# Fitting an antibody around a target phenylalanine

A phenylalanine sits at the heart of this site on lumazine-binding protein from Xanthomonadales, with heavy-chain side chains of an antibody Fv gathered around its ring. All structures and binding effects described here are computed, not measured in a laboratory.

Target sequence: MNSHRDVLDVAQKYLRGIYIGGSATLHEVFRESARVEDIVTGAFRSRSAAEYIATVASRQSPFAGGEEFAMAPTSITVLGDMAVVTADLRFLGNNYFNVLSFLRDNGRWGIAHKLFGSPRR

Starting antibody: VH: EVQLVQSGAEVKKPGESLKISCKGSGYSFLGHVTAWVRQMPGKGLEWMGMILAYLSDIRYSPSFQGQVTISADKSITTAYLQWSSLKASDTAMYYCARHGGEGYGSLEYWGQGTLVTVSS VL: DIVMTQTPLSSPVTLGQPASISCRSSQSLVDSNGDNSVSWLQQRPGQPPRLLIYKVSNRASGVPDRFSGSGAGTDFTLKISRVEAEDVGVYYCMQKYDALLTFGGGTKVEIK

Modelled complex:
């Protein structure tokens, strides 16, 4: 089914966006209404996609630092107009696990929610 | 064993094109960042730019933007540096180097260099 | 543009004596983890550069412990505790910030 490929393409574009620190790239994959949530610092944090993207764009990106590209999807589930992708990311001295929720809206897949954690330092 | 093997020395005339190569082996070439570095005769090192072949992401030093083309062939794990029209001022040693997996502040492995001589 | 200024330009040293090379950046080089990412390269005569030190103070594989790095913010130092004949060459500091990699101008270490 083309839906799995379409969702995976958006997820890969998201990973590239994180790696390059690309504001434009990330805005293309996040829905405007999306939230990014975590408790990595020990306190709950909820940011809009725009707030999150600004944070990503303001730091030295993994590519700018010359890091190996060490990010990959680990699972994908598609159910109608919704999907979930999990991914492992290693960059900027940390390991992360992402849970990305997607919606298809007017024929276009976009990230509706990002949940993430760091399973260790 | 990590290796970066560069193409051989070149003697060219102004106005000619040139493409030199850097073949990586013994590591994940596609997932590591490769840089190009110029050393003019008797001078220091100058970063020209870098590429991550897997994503085809390229960055140039402002001094070299529009002066050279950086590219890669994923199937033969080779990075390239290319001029469309050489100048005498392009006479230099050119190195490729690989960043470490953690990136910052490390060009861990270096090619042997390619000497390019451009003269009338 | 970030400028990396190395001093001295030349360091003639008696065998077995220490050498010290300084590198100063035109602006702070703090990475996303709050660390400075400065490296040191050695280029022996007729050879390609070789990584000595990365992330300010970490020795690369196979680098003798007589080489050490230190510094923070804008000021960084490479020290050779006891110079040997094989240490002759040019030493470069290097930093990377926002996709730009900048080298210092080099310091020639030679035996006097």
């Amino acid at each position: 089914m083309n839906s799995h490929r379409d969702v995976l393409d958006v997820a890969q574009k998201y990973l590239r966006g994180i790696y390059i620190g690309g504001s434009a790239t990330l805005h293309e994959v996040f829905r405007e209404s999306a939230r990014v949530e975590d408790i990595v610092t020990g306190a709950f944090r909820s940011r809009s996609a725009a707030e999150y993207i600004a944070t990503v764009a303001s730091r030295q990106s993994p590519f700018a630092g010359g890091e190996e590209f060490a990010m990959a999807p680990t699972s994908i589930t598609v159910l109608g107009d919704m999907a979930v992708v999990t991914a492992d990311l290693r960059f900027l001295g940390n390991n992360y696990f992402n849970v990305l929720s997607f919606l298809r809206d007017n024929g276009r897949w976009g990230i509706a929610h990002k949940l993430f954690g760091s399973p260790r330092r | 064993e990590v290796q970066l093997v560069q193409s051989g020395a070149e003697v060219k005339k102004p106005g000619e094109s040139l493409k030199i190569s850097c073949k990586g082996s013994g590591y994940s070439f596609l997932g590591h960042v490769t840089a190009w570095v110029r050393q003019m005769p008797g001078k220091g090192l100058e970063w020209m730019g870098m590429i991550l072949a897997y994503l085809s992401d390229i960055r140039y030093s402002p001094s070299f933007q529009g002066q050279v083309t950086i590219s890669a062939d994923k199937s033969i794990t080779t990075a390239y540096l290319q001029w469309s029209s050489l100048k005498a001022s392009d006479t230099a040693m050119y190195y490729c180097a690989r960043h470490g997996g953690e990136g910052y502040g490390s060009l861990e492995y270096w090619g042997q260099g390619t000497l390019v001589t451009v003269s009338s | 543009d970030i400028v990396m200024t190395q001093t001295p330009l030349s360091s003639p040293v008696t065998l077995g004596q220490p050498a010290s090379i300084s590198c100063r950046s035109s602006q702070s080089l703090v990475d996303s983890n709050g660390d400075n990412s400065v490296s040191w390269l050695q280029q022996r005569p007729g050879q390609p550069p070789r990584l000595l030190i990365y992330k300010v103070s970490n020795r690369a594989s196979g680098v003798p412990d007589r080489f050490s790095g230190s510094g923070a913010g804008t000021d960084f130092t490479l020290k050779i505790s006891r110079v040997e004949a094989e240490d002759v060459g040019v030493y470069y500091c290097m930093q990377k910030y926002d996709a730009l990699l900048t080298f210092g101008g080099g310091t020639k270490v030679e035996i006097k």

That phenylalanine is F63. Target residues have no prefix, while H: and L: mark the antibody's heavy and light chains, each numbered sequentially. Every mutant is built on and compared with the working design, the best one so far.

## CDR-H2 beside F63 and R16

Q: H:I58 only grazes F63. Is H:I58→P positive, negative or null for affinity?

A: Strongly negative, the prediction says. No reliable bound arrangement emerges, so there are no contacts to interpret. Proline restricts the backbone and lacks an amide hydrogen, which may distort this end of CDR-H2.

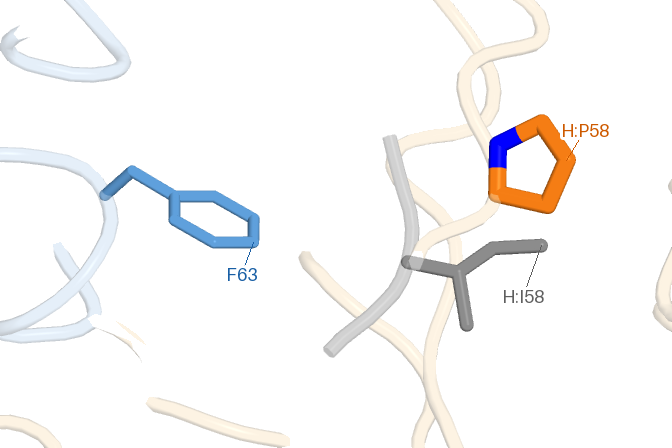
H:I58→P near F63, with the old side chain gray, the new one orange and the target blue. The close-ups each come from a single predicted structure, whose polar contacts are dashed; the discussion ignores those that don't recur across predictions.

Q: H:D57 forms a salt bridge with R16 and rests against F63, which H:I58 grazes. Does pairing H:D57→I with H:I58→Y raise, lower or preserve binding?

A: It lowers predicted binding. H:I57 meets Y19 and F63, while H:Y58 stays peripheral. H:L55 gains a backbone hydrogen bond to R16, and L:S32 reaches the target's R59. Losing the salt bridge may outweigh these gains, though the two edits cannot be separated.

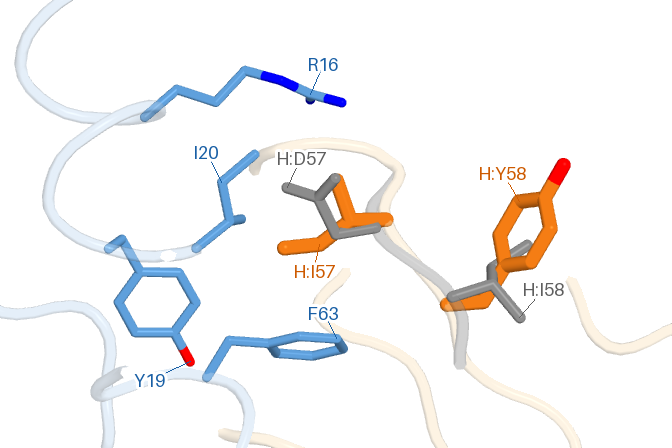
H:D57→I and H:I58→Y with R16, Y19, I20 and F63.

Q: H:D57 pairs with R16, and H:G101 in CDR-H3 shares a backbone hydrogen bond with E68. Is a mutant with H:D57→E and H:G101→T a weaker or stronger partner?

A: Stronger, as modelled, and both edits enter the working design. The longer glutamate keeps the salt bridge and F63 contact while reaching I20. Threonine keeps the backbone bond and also leans against E68. Either addition could explain the gain.

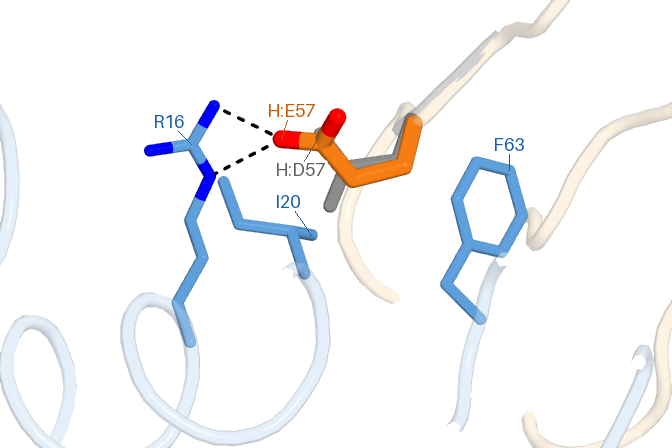
H:D57→E with R16, I20 and F63.

## Around A64, F63 and E67

Q: L:A99 in CDR-L3 sits against A64. Can the L:A99→V mutant out-bind the working design?

A: No, it is predicted to tie, so alanine stays. Valine touches the same residue, and its extra bulk apparently finds nothing more to grip.

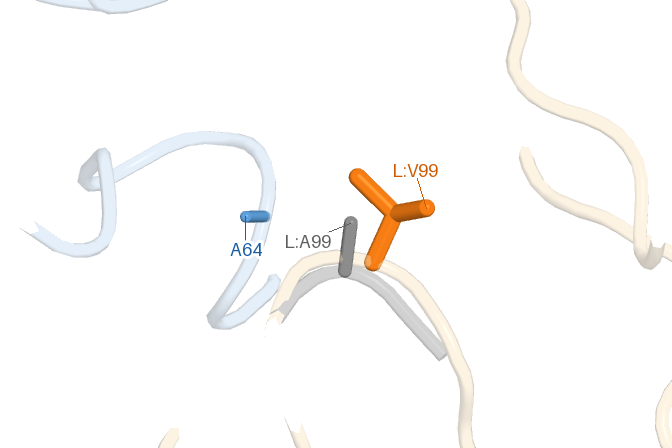
L:A99→V beside A64.

Q: H:I51 in CDR-H2 hardly reaches F63. Should we expect H:I51→L to keep, gain or lose binding?

A: It is expected to keep it. Leucine is just as marginal to F63, so this conservative swap probably changes little that the target encounters. Isoleucine remains.

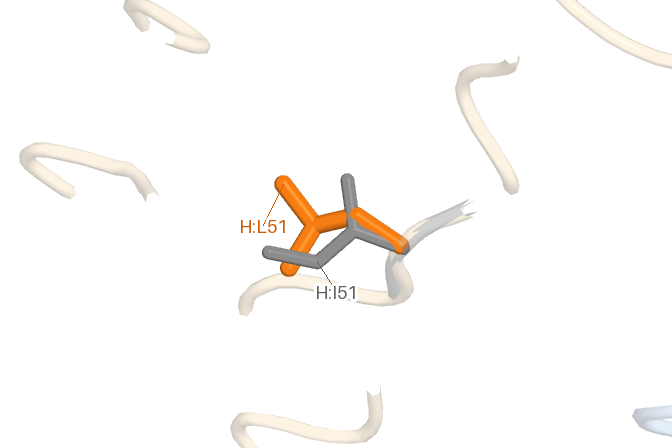
H:I51→L, with no target residue near enough to draw.

Q: H:E102 in CDR-H3 skims E67. Would swapping in H:E102→H be an upgrade?

A: No, the computed result is a wash, and glutamate stays. Removing a negative charge near E67 sounds useful, but histidine also only skims it, perhaps too loosely for charge to matter.

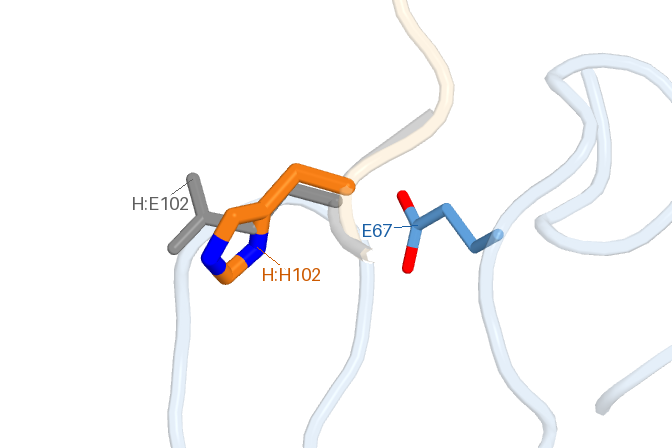
H:E102→H near E67.

## The aromatic patch at F63 and F69

Q: H:L55 in CDR-H2 nestles against R16, Y19 and F69. Is H:L55→F positive, negative or null for affinity?

A: Positive, by prediction, and it joins the working design. Phenylalanine keeps R16 and F69 but gives up Y19, while neighbouring H:Y54 gains a hydrogen bond to Q12. A flat ring may suit the arginine and aromatic surfaces better than a branched side chain does.

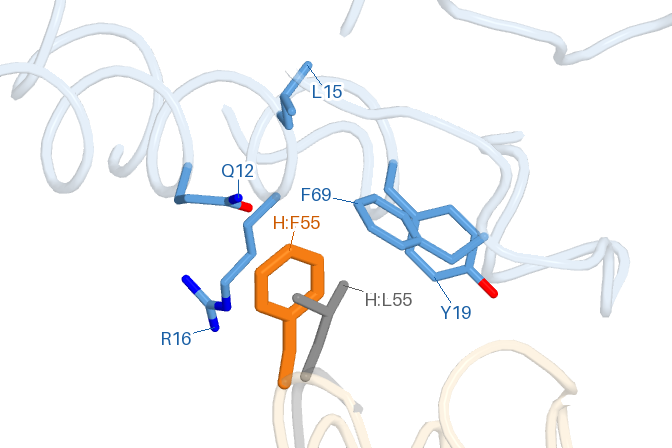
H:L55→F among Q12, L15, R16, Y19 and F69.

Q: H:M50, at the base of CDR-H2, now touches F63 and A64. Does H:M50→F raise, lower or preserve binding?

A: It lowers modelled binding sharply, so methionine stays. The ring keeps both contacts, but H:T101 loses its backbone bond and packing with E68, and H:Y104 loses a backbone bond with G65. Rigid bulk in place of flexible methionine probably pushes CDR-H3 out of position.

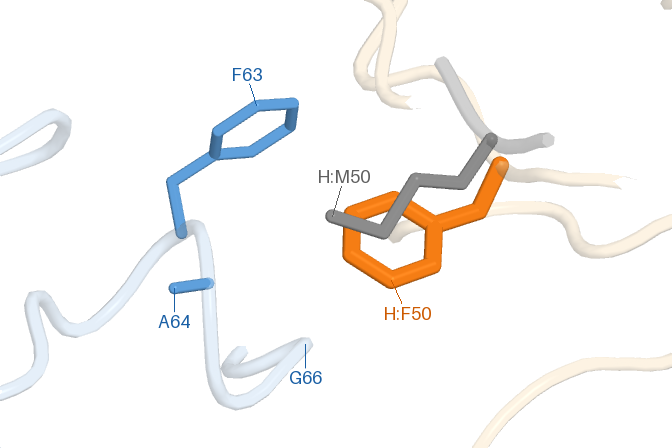
H:M50→F with F63, A64 and G66.

## The stretch from Q60 to G66

Q: L:Y97 in CDR-L3 just brushes Q60. Is the L:Y97→Q mutant a weaker or stronger partner?

A: Apparently neither, going by the prediction, so tyrosine is retained. Glutamine also just brushes Q60. H:G105 gains a backbone bond with G65 while L:K96 loses its packing there, changes that may offset each other.

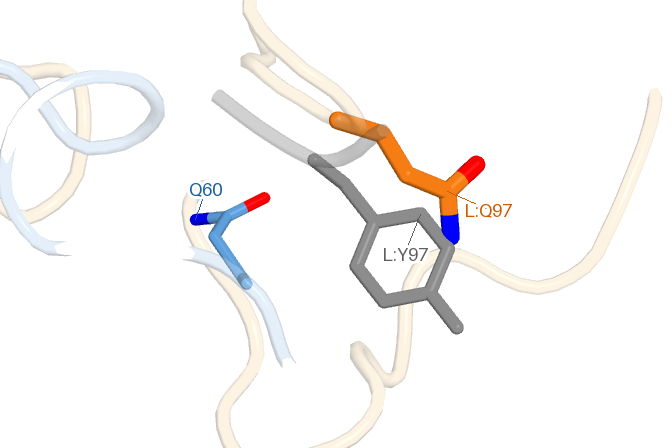
L:Y97→Q near Q60.

Q: H:H99 in CDR-H3 lies against G66. Can the H:H99→Y mutant out-bind the working design?

A: Yes, it is predicted to, and the edit is carried forward. Tyrosine covers both G65 and G66, and H:G105 gains a backbone bond with G65. Glycines leave the backbone exposed, plausibly giving the larger ring a surface to lie on.

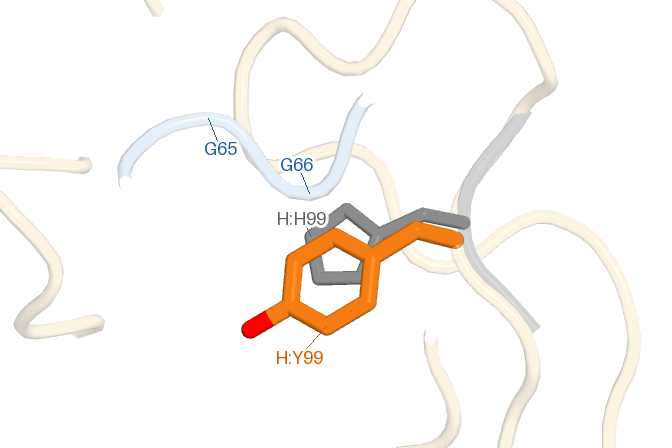
H:H99→Y beside G65 and G66.

## The R16 helix and the E68 loop

Q: H:E57 forms the salt bridge with R16 and touches I20 and F63. Is H:E57→A likely to keep, gain or lose binding?

A: It is expected to lose binding, so glutamate stays. Alanine retains only F63, although H:F55 picks up Y19. Together with the earlier isoleucine mutant, this suggests that the acid facing R16 matters.

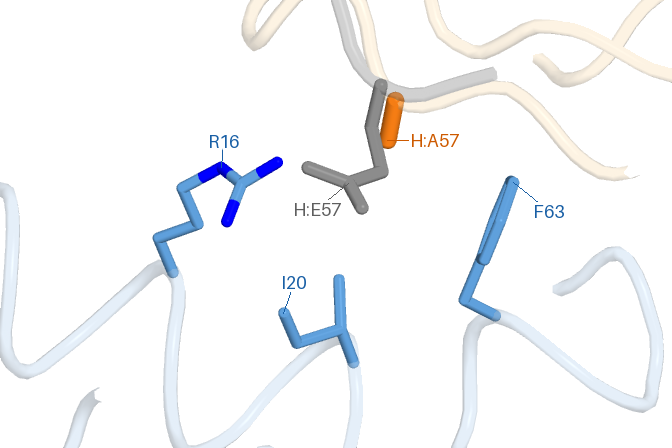
H:E57→A with R16, I20 and F63.

Q: In CDR-H1, H:H32 contacts E68, and H:V33 contacts F63 and G66. Would H:H32→A together with H:V33→L be an upgrade?

A: No, a predicted downgrade, and neither is kept. Alanine has no stable target contact, while leucine adds E67. Elsewhere, H:M50 loses A64, H:L52 loses F63 and H:Y99 loses G65. The missing histidine, crowding by leucine or both could be responsible.

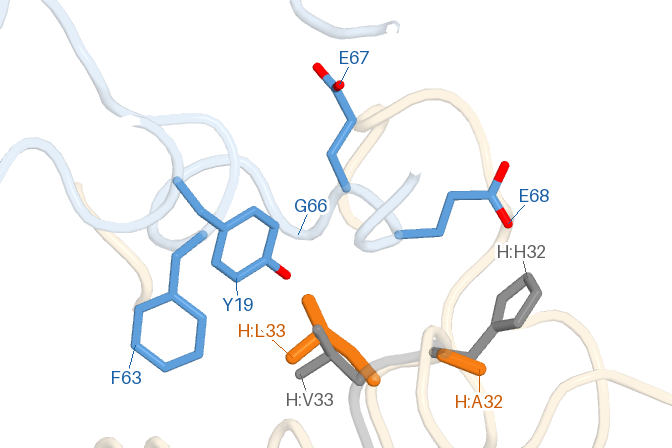
H:H32→A and H:V33→L with Y19, F63, G66, E67 and E68.

Q: H:T101 holds E68 through packing and a backbone hydrogen bond. How does H:T101→L rate for affinity: positive, negative or null?

A: Negative, as computed, so threonine remains. Leucine only grazes E67 and E68, and the bond disappears. Glycine and threonine both allow it, suggesting that leucine is too large to let the backbones meet.

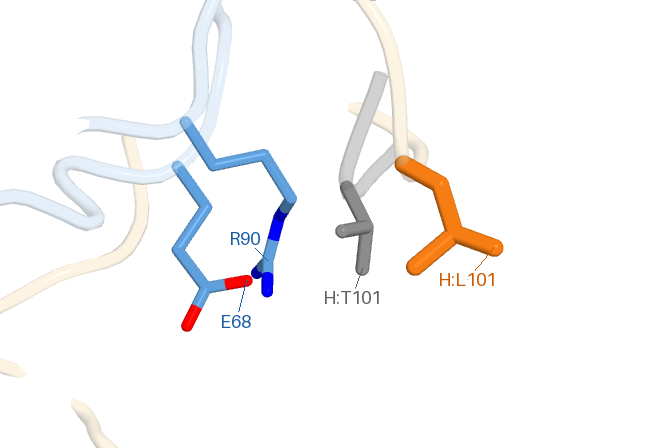
H:T101→L with E68 and R90.

Q: H:F55 rests on R16 and F69. Does H:F55→P raise, lower or preserve binding?

A: It lowers predicted binding greatly and is dropped. Proline still touches both residues, and H:E57 adds packing against R16. However, H:Y54 loses its Q12 bond and F69 contact, and H:L52 loses F63. Proline probably reshapes the loop at its neighbours' expense.

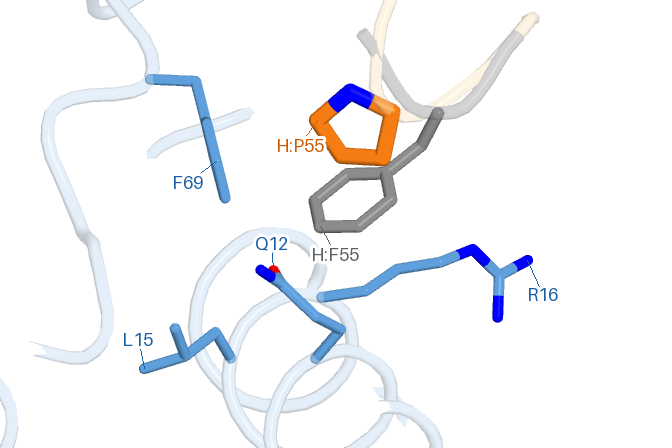
H:F55→P with Q12, L15, R16 and F69.

## The whole interface

The best design carries H:L55→F, H:D57→E, H:H99→Y and H:G101→T. It is predicted to bind far better than the starting antibody, and its interface is modelled with confidence.

Final antibody: VH: EVQLVQSGAEVKKPGESLKISCKGSGYSFLGHVTAWVRQMPGKGLEWMGMILAYFSEIRYSPSFQGQVTISADKSITTAYLQWSSLKASDTAMYYCARYGTEGYGSLEYWGQGTLVTVSS VL: DIVMTQTPLSSPVTLGQPASISCRSSQSLVDSNGDNSVSWLQQRPGQPPRLLIYKVSNRASGVPDRFSGSGAGTDFTLKISRVEAEDVGVYYCMQKYDALLTFGGGTKVEIK

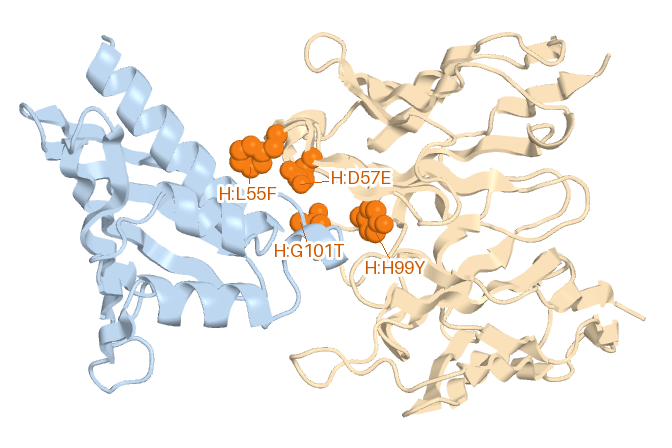
The final complex, with the target pale blue, the antibody pale orange and side chains that differ from the start as orange spheres.

The predictions favor a largely hydrophobic cradle for F63, formed by H:V33, H:L52 and a flexible methionine at H:50. Facing R16, they favor an acid at H:57, with glutamate also reaching I20, and an aromatic ring at H:55 that also meets F69.

Along G65 to E68, they favor tyrosine at H:99 and a small residue such as threonine at H:101, leaving CDR-H3 close enough for backbone hydrogen bonds. The swaps tried at H:51, H:102, L:97 and L:99 make little predicted difference. The changes to avoid, by these predictions, are proline at H:55 or H:58, loss of the acid at H:57, a rigid ring at H:50, a bulky side chain at H:101, and trimming H:32 while enlarging H:33.